The starting design is a 68-residue minibinder that lies against its target, the RQC P-site tRNA stabilizing factor, mainly through a long loop and its third helix.

Target sequence: MRIDKYLKVSRVIKRRTVANEVCEQGRVKINDKIAKPGSEVKVGDIIEIQFGNNTTTIEITRVSEHVAKDDAKEMYILK

Starting design: SPEETYNFLMSILKKMSKKELKEFQKETVRMLRERGVDVDEVEEEVTEEDLQADIAILLFILMFLYNQ

Folding the sequences together gives this model.
Amino acid sequence: MRIDKYLKVSRVIKRRTVANEVCEQGRVKINDKIAKPGSEVKVGDIIEIQFGNNTTTIEITRVSEHVAKDDAKEMYILK
Amino acid sequence: SPEETYNFLMSILKKMSKKELKEFQKETVRMLRERGVDVDEVEEEVTEEDLQADIAILLFILMFLYNQ
Repeated sequence: MRIDKYLKVSRVIKRRTVANEVCEQGRVKINDKIAKPGSEVKVGDIIEIQFGNNTTTIEITRVSEHVAKDDAKEMYILK
Repeated sequence: SPEETYNFLMSILKKMSKKELKEFQKETVRMLRERGVDVDEVEEEVTEEDLQADIAILLFILMFLYNQ
């Protein structure tokens, strides 16, 4: 699954547009490597997202194309 | 710096009411669309915290476009 889609489906980022732009600006890393919007993700990947002075780090525990809002937090572990 | 700008924006956004945040979000989206950005809609009802984070990121995108 593309990381920009994953971030939106998991509701880590609420808009696909924002997820895409954050990746385009080089603010997302997959396993310490800067990601592109189309970079693929898998279970066990460590995602870092930088927003100004804040860094959000998640470990992917589930990858699914369709996830209900109430189940979205089950897709990752917040570090 | 960009980090200082983000922190300043968040300090302002945290003081706004939910109604003010919704209005500001709509205006921010409008400005992005005028610049040719395809901004998808949020499909779910959002909290004040969600609005604040969304607006801050959208404003950052606007700032990037203005610096081109």

In the binder's loop, Asp40 hydrogen-bonds to the target's Arg15 to Thr17 segment, and Glu44 forms a salt bridge with target Arg11. On helix 3, binder Asp50 and Asp54 pair with target Lys14 and Arg15, while binder Ile57 and Leu58 cover target Val18. Helix 1 rests against target Gly52. All structures and binding effects described here are computed, not measured in a laboratory. Each candidate is made from the best design so far, called the parent, and compared with it.

Our calculations indicate that E44Q disfavors complex formation. In the parent, Glu44 pairs with target Arg11 and lies against target Lys69. Glutamine has nearly the same shape but no charge, which suggests that the salt bridge matters, although the candidate cannot be placed reliably on the target. The parent stays.

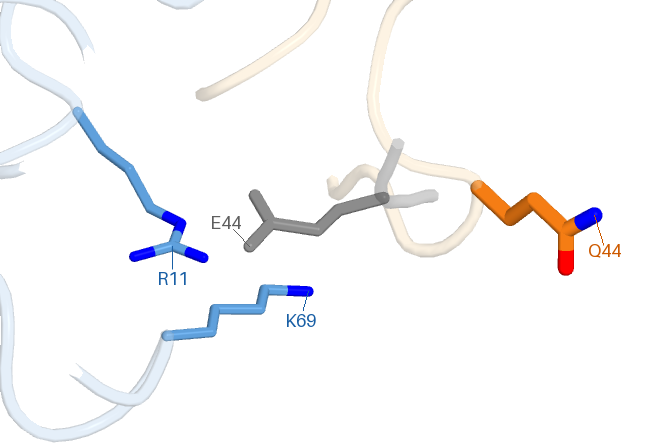
E44Q beside target Arg11 and Lys69, with the old side chain gray, the new one orange and target residues blue. These views use one predicted model apiece and draw its polar contacts as dashes; only those that persist from model to model count as bonds in the text.

Candidate D40K+V42W+I57M is predicted to lower affinity. It replaces the hydrogen-bonding Asp40, the valine against target Arg15, and the isoleucine against target Val18 and Phe51. No dependable structure emerges. A lysine near the target's arginines could be repelled, but the effects of these mutations cannot be separated.

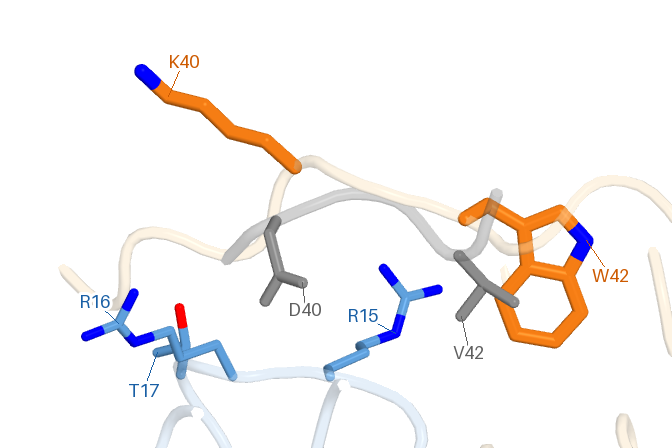
D40K and V42W near target Arg15, Arg16 and Thr17.

Let's talk about D40W, which is expected to hurt binding badly. Binder Asp40 hydrogen-bonds to the backbone of target Arg16 and Thr17, and also to the threonine itself. A small carboxylate suits the exposed amides at the start of a helix. The candidate's pose is uncertain, but tryptophan cannot accept those bonds and is probably too bulky.

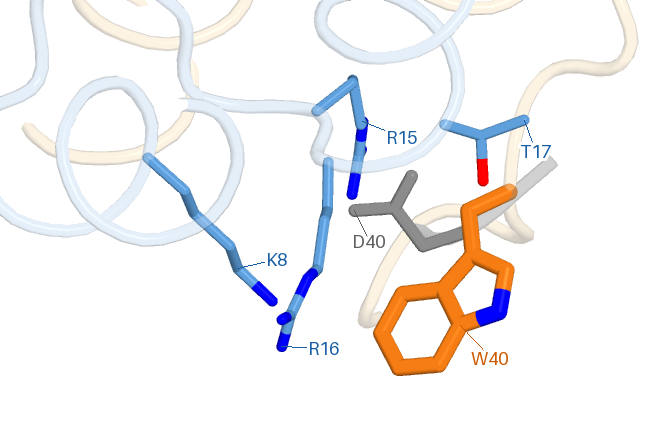
D40W with target Lys8, Arg15, Arg16 and Thr17.

As for F64Y, it leaves predicted affinity about as it is. Binder Phe64 has no consistent partner in this parent, whereas tyrosine reaches target Gln25. Other contacts rearrange, with binder Leu58 leaving target Val18, so gains and losses may cancel. The mutation is not kept.

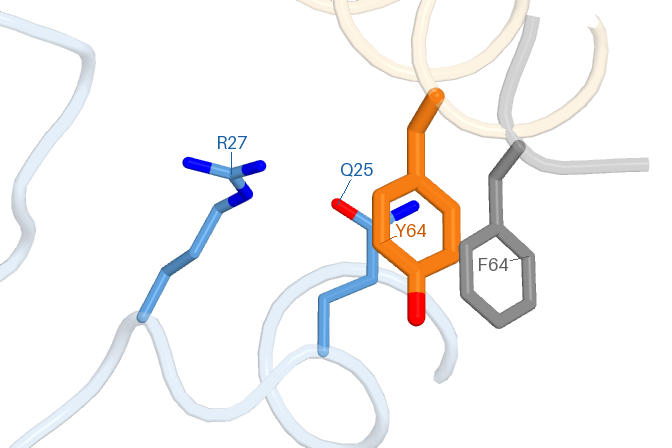
F64Y near target Gln25 and Arg27.

After V39L, modelled binding remains comparable. Binder Val39 sits against target Arg15, while the longer leucine only grazes target Arg15, Thr17 and Val18. Binder Asp50 gains a salt bridge to target Lys69, but helix 3 gives up some packing. The extra bulk seems to offer little, and valine stays.

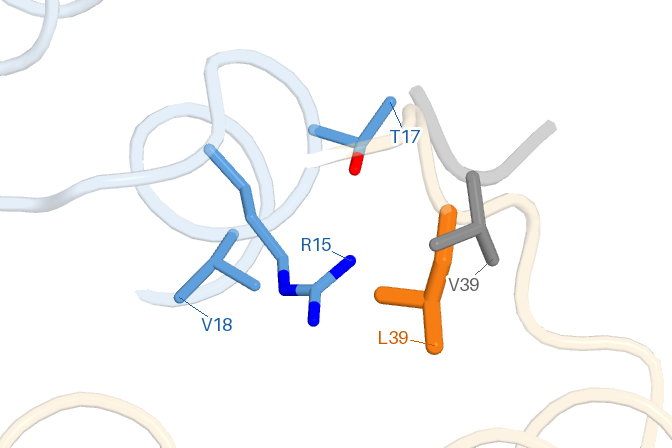
V39L with target Arg15, Thr17 and Val18.

E3N+E41D+V42P is computed to be a worse binder. In the parent, Glu3 touches target Gly52, Glu41 brushes target Arg15, and Val42 leans on that same arginine. Proline might distort the loop by restricting its backbone, but without a trustworthy pose the cause remains open.

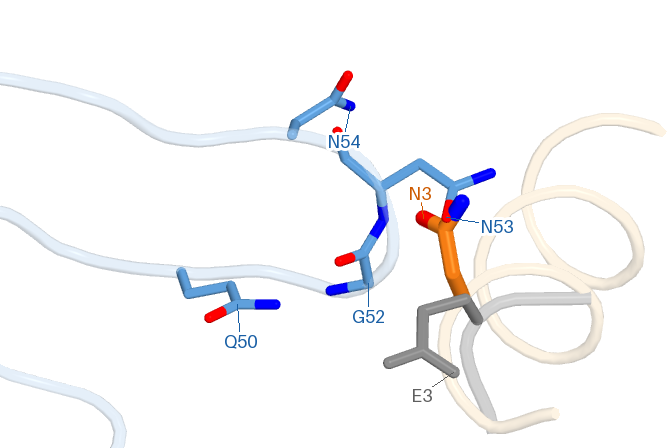
E3N, laid onto the parent's pose, near target Gln50, Gly52, Asn53 and Asn54.

Our calculations indicate that V46M strongly favors complex formation. Val46, in the binder's loop, makes no lasting contact, while methionine settles against target Lys14. A lysine has a hydrocarbon stem beneath its charged tip, and the longer, flexible methionine plausibly reaches that surface where valine cannot. Elsewhere, binder Asp38 and Asp40 gain packing against target Thr17, though binder Ile57 loses target Val18. This candidate becomes the parent.

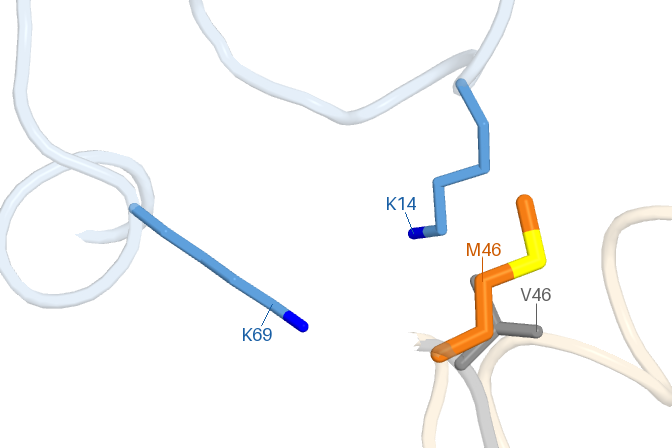
V46M beside target Lys14 and Lys69.

Candidate F64L is predicted to lower affinity sharply. In the current parent, Phe64 on helix 3 rests on target Gln25; leucine merely skims target Glu21. Binder Tyr6, Asp38 and Val42 also lose contacts. Since tyrosine was tolerated earlier, a ring may offer reach that leucine lacks, with no other interaction to make up for it.

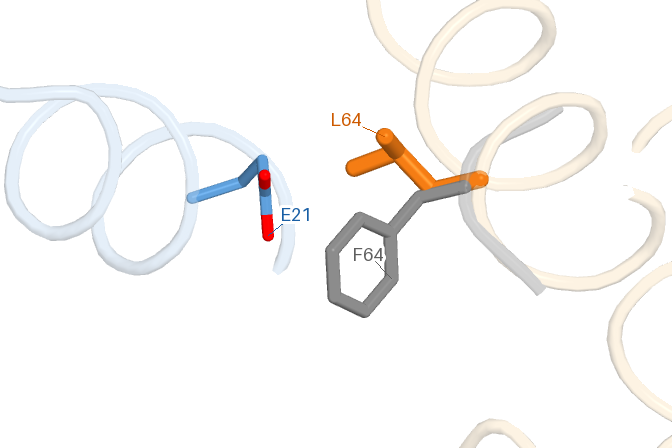
F64L near target Glu21, with the parent laid onto the candidate's pose.

Let's turn to P2S+Q25D+V39H, which is expected to hurt binding greatly. Locally it looks attractive: binder Asp25, on helix 2, turns a faint contact with target Arg15 into a salt bridge, and binder His39 adds a hydrogen bond to that arginine. Binder Ser2 just reaches target Arg27. However, the pose shifts and binder Asp40 loses its backbone hydrogen bond to Arg15. The new contacts may come at the expense of the loop's existing fit.

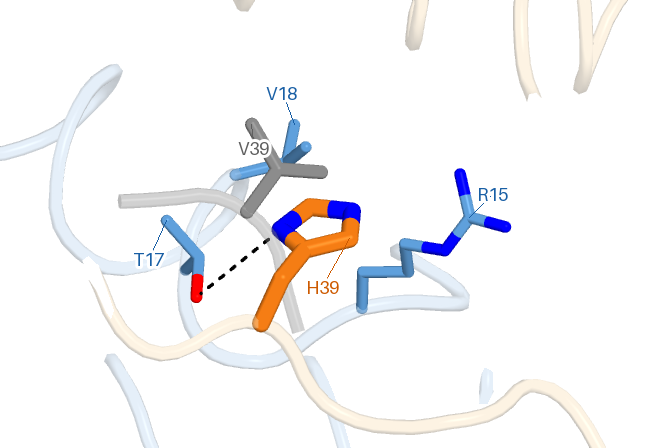
V39H with target Arg15, Thr17 and Val18.

As for D40E+E45D+D54Y, it weakens predicted affinity severely. The mutations lengthen the side chain that hydrogen-bonds to target Arg16 and Thr17, shorten a residue whose backbone bonds to target Lys69, and remove the helix 3 charge paired with target Arg15. No reliable pose results, and no single mutation can be blamed.

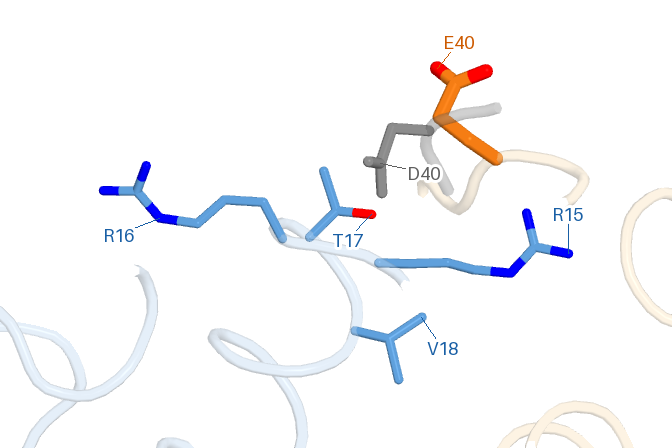
D40E, laid onto the parent's pose, with target Arg15, Arg16, Thr17 and Val18.

After E3N alone, modelled binding remains comparable. Binder Glu3 lies against target Asn53, and asparagine lets that contact go at little apparent cost. This hints that the loop mutations were the trouble in E3N+E41D+V42P, though that candidate had a different parent. The current parent stays.

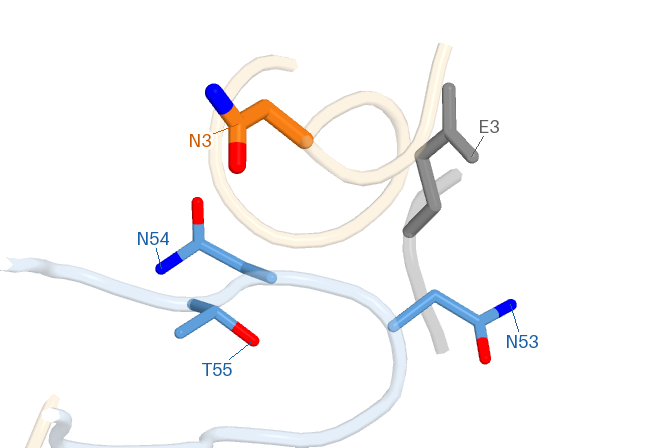
E3N near target Asn53, Asn54 and Thr55, with the parent laid onto the candidate's pose.

P2D+E3N+Y6F is computed to be a roughly neutral change. Binder Asp2 grazes target Gly52 and Asn53, and binder Asn3 adds a backbone hydrogen bond to Asn53. Binder Phe6 touches target Phe51 as well as target Asn54, the tyrosine's partner. These extra contacts on helix 1 bring no clear benefit, and the mutations are not carried forward.

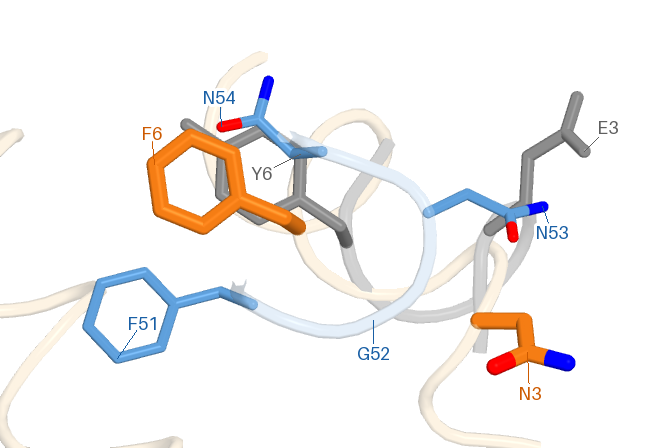
E3N and Y6F with target Phe51, Gly52, Asn53 and Asn54.

Our calculations indicate that E3Q+D38A+E45K disfavors complex formation. Binder position 3 loosens from target Asn53, but positions 38 and 45 keep their backbone hydrogen bonds to target Thr17 and Lys69, so the contacts explain little. One possibility is that a less negative loop is less attracted to this positively charged surface.

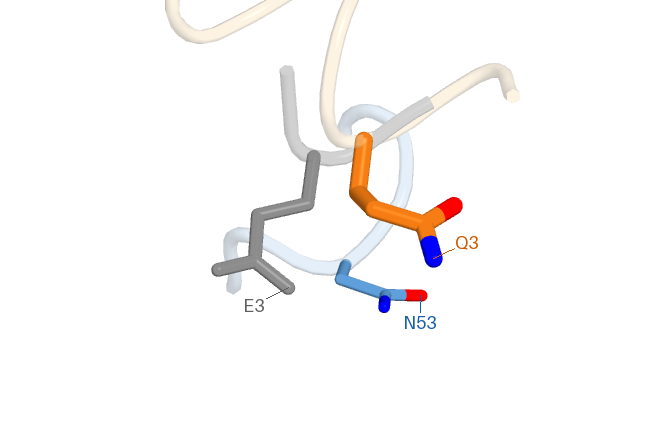
E3Q beside target Asn53.

Candidate F64K is predicted to enhance affinity. The binder exchanges ring packing on target Gln25 for a salt bridge with target Glu21. Leucine could only brush that glutamate, whereas lysine has the length and charge to pair with it, which may explain their different outcomes. The pose also shifts, bringing binder Glu3 into a salt bridge with target Arg27. This candidate becomes the parent, keeping V46M.

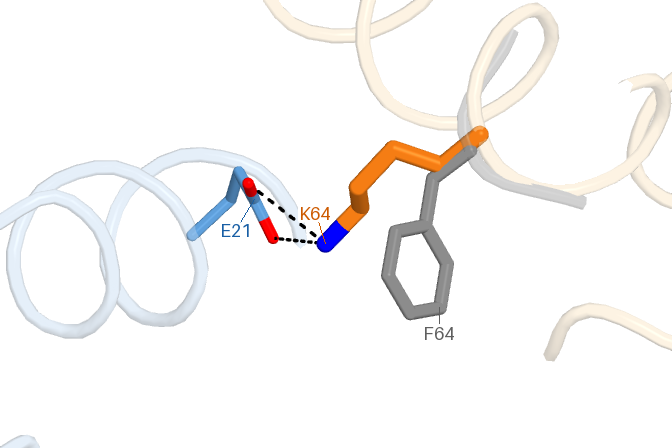
F64K near target Glu21, with the previous parent laid onto the candidate's pose.

Let's consider D54W, which is expected to hurt binding badly. Binder Asp54 lies against target Arg15 and forms a salt bridge with it. Tryptophan removes the charge and adds a large ring. Either could be responsible, as the candidate has no well-defined placement to inspect.

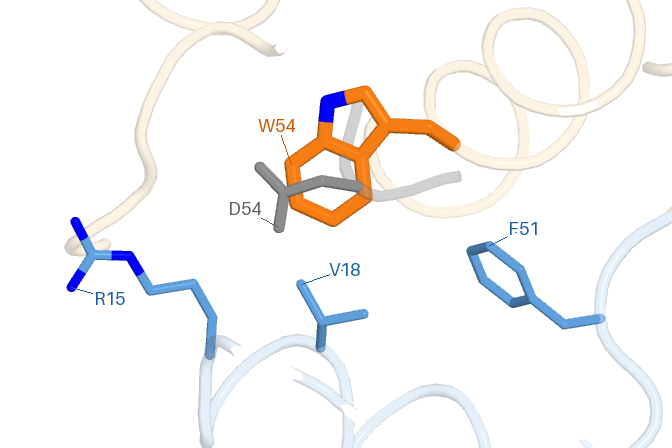
D54W with target Arg15, Val18 and Phe51.

As for E3N+D50E+F60M, it improves predicted affinity. Binder Asn3 replaces the salt bridge to target Arg27 with a hydrogen bond and touches target Gly52. Binder Glu50 preserves the pairing with target Lys14, while Met60 meets target Gln25 more lightly than phenylalanine did. In the binder's loop, Asp40 gains a salt bridge to target Lys8, and Glu45 a backbone hydrogen bond to target Lys14. The loop may be better seated, but the credit belongs to the set, which is carried forward whole.

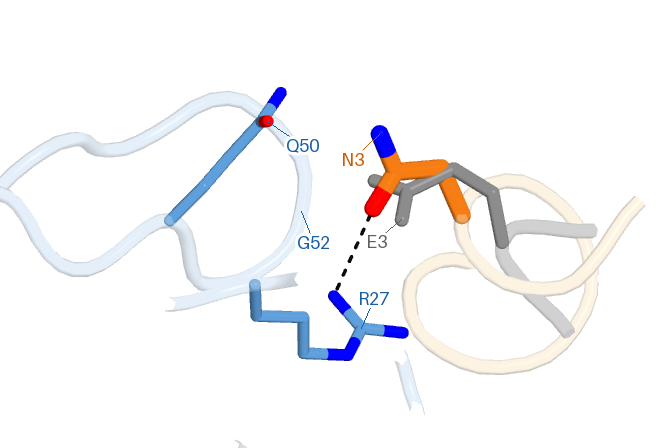
E3N with target Arg27, Gln50 and Gly52.

After Q25Y, modelled binding deteriorates. The binder's Gln25 hardly reaches target Arg15, while tyrosine lies against it and forms a hydrogen bond. Meanwhile, binder Asp40 loses its salt bridge to target Lys8. As in the candidate containing Q25D, a new partner for Arg15 may disturb the neighboring loop. The parent stays.

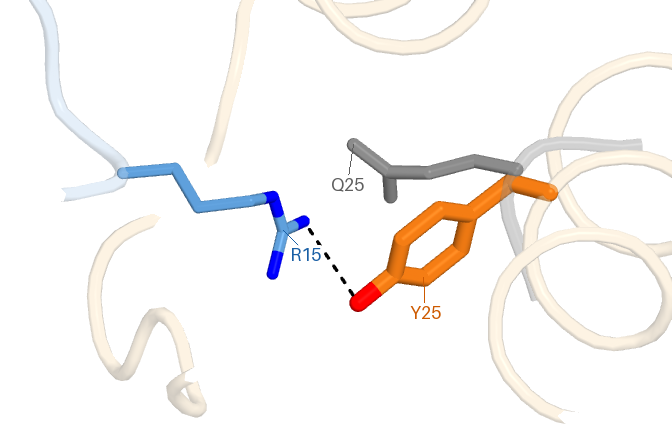
Binder mutation Q25Y beside target Arg15.

V42L is computed to be a roughly neutral change. Binder Val42 touches target Lys14 and Arg15, while leucine keeps only Arg15. The loop appears to compensate: binder Glu44 moves against Lys14, and binder Glu43 takes over from Asp40 in pairing with target Lys8. Valine is retained.

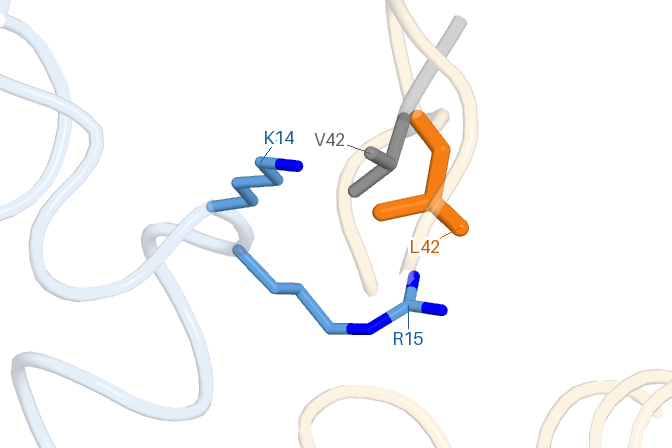
V42L with target Lys14 and Arg15.

The best design of the series carries E3N+V46M+D50E+F60M+F64K. It is predicted to bind far better than the starting design, and its interface is modelled with confidence.

Final design: SPNETYNFLMSILKKMSKKELKEFQKETVRMLRERGVDVDEVEEEMTEEELQADIAILLMILMKLYNQ

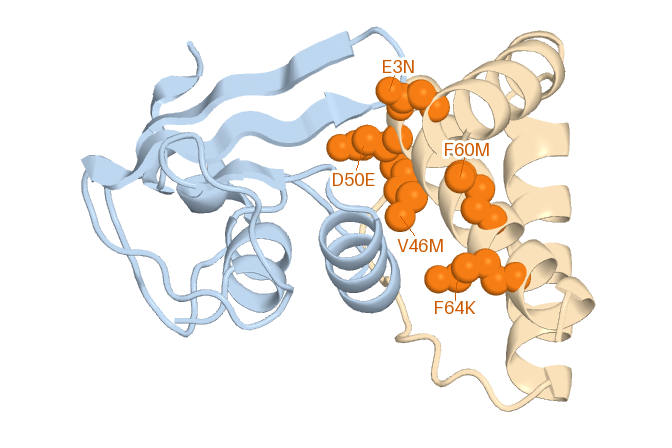
The whole final complex, with the target pale blue, the binder pale orange and side chains that differ from the start as orange spheres.

Against this target, the predictions favor an acidic loop and helix facing the basic patch of target Lys8, Arg11, Lys14 and Arg15. Single mutations point to binder Asp40 for hydrogen bonding at target Arg16 and Thr17, Glu44 for pairing with target Arg11, and Asp54 for pairing with target Arg15. Target Lys14 is well served by an acid at binder position 50 and, especially, a long nonpolar methionine at 46. Binder Ile57, Leu58 and Ile61 supply hydrophobic packing around target Val18, Glu21 and Phe51, though none is tested alone. At binder position 64, the predictions prefer a lysine that reaches target Glu21, while the tip of helix 1 tolerates several side chains.

The predictions argue against bulky rings at binder positions 40 and 54, loss of the charge at 44, and leucine at 64. They also suggest caution about making the loop more positive or crowding target Arg15 with new partners, since an added contact there can cost the loop one it already has.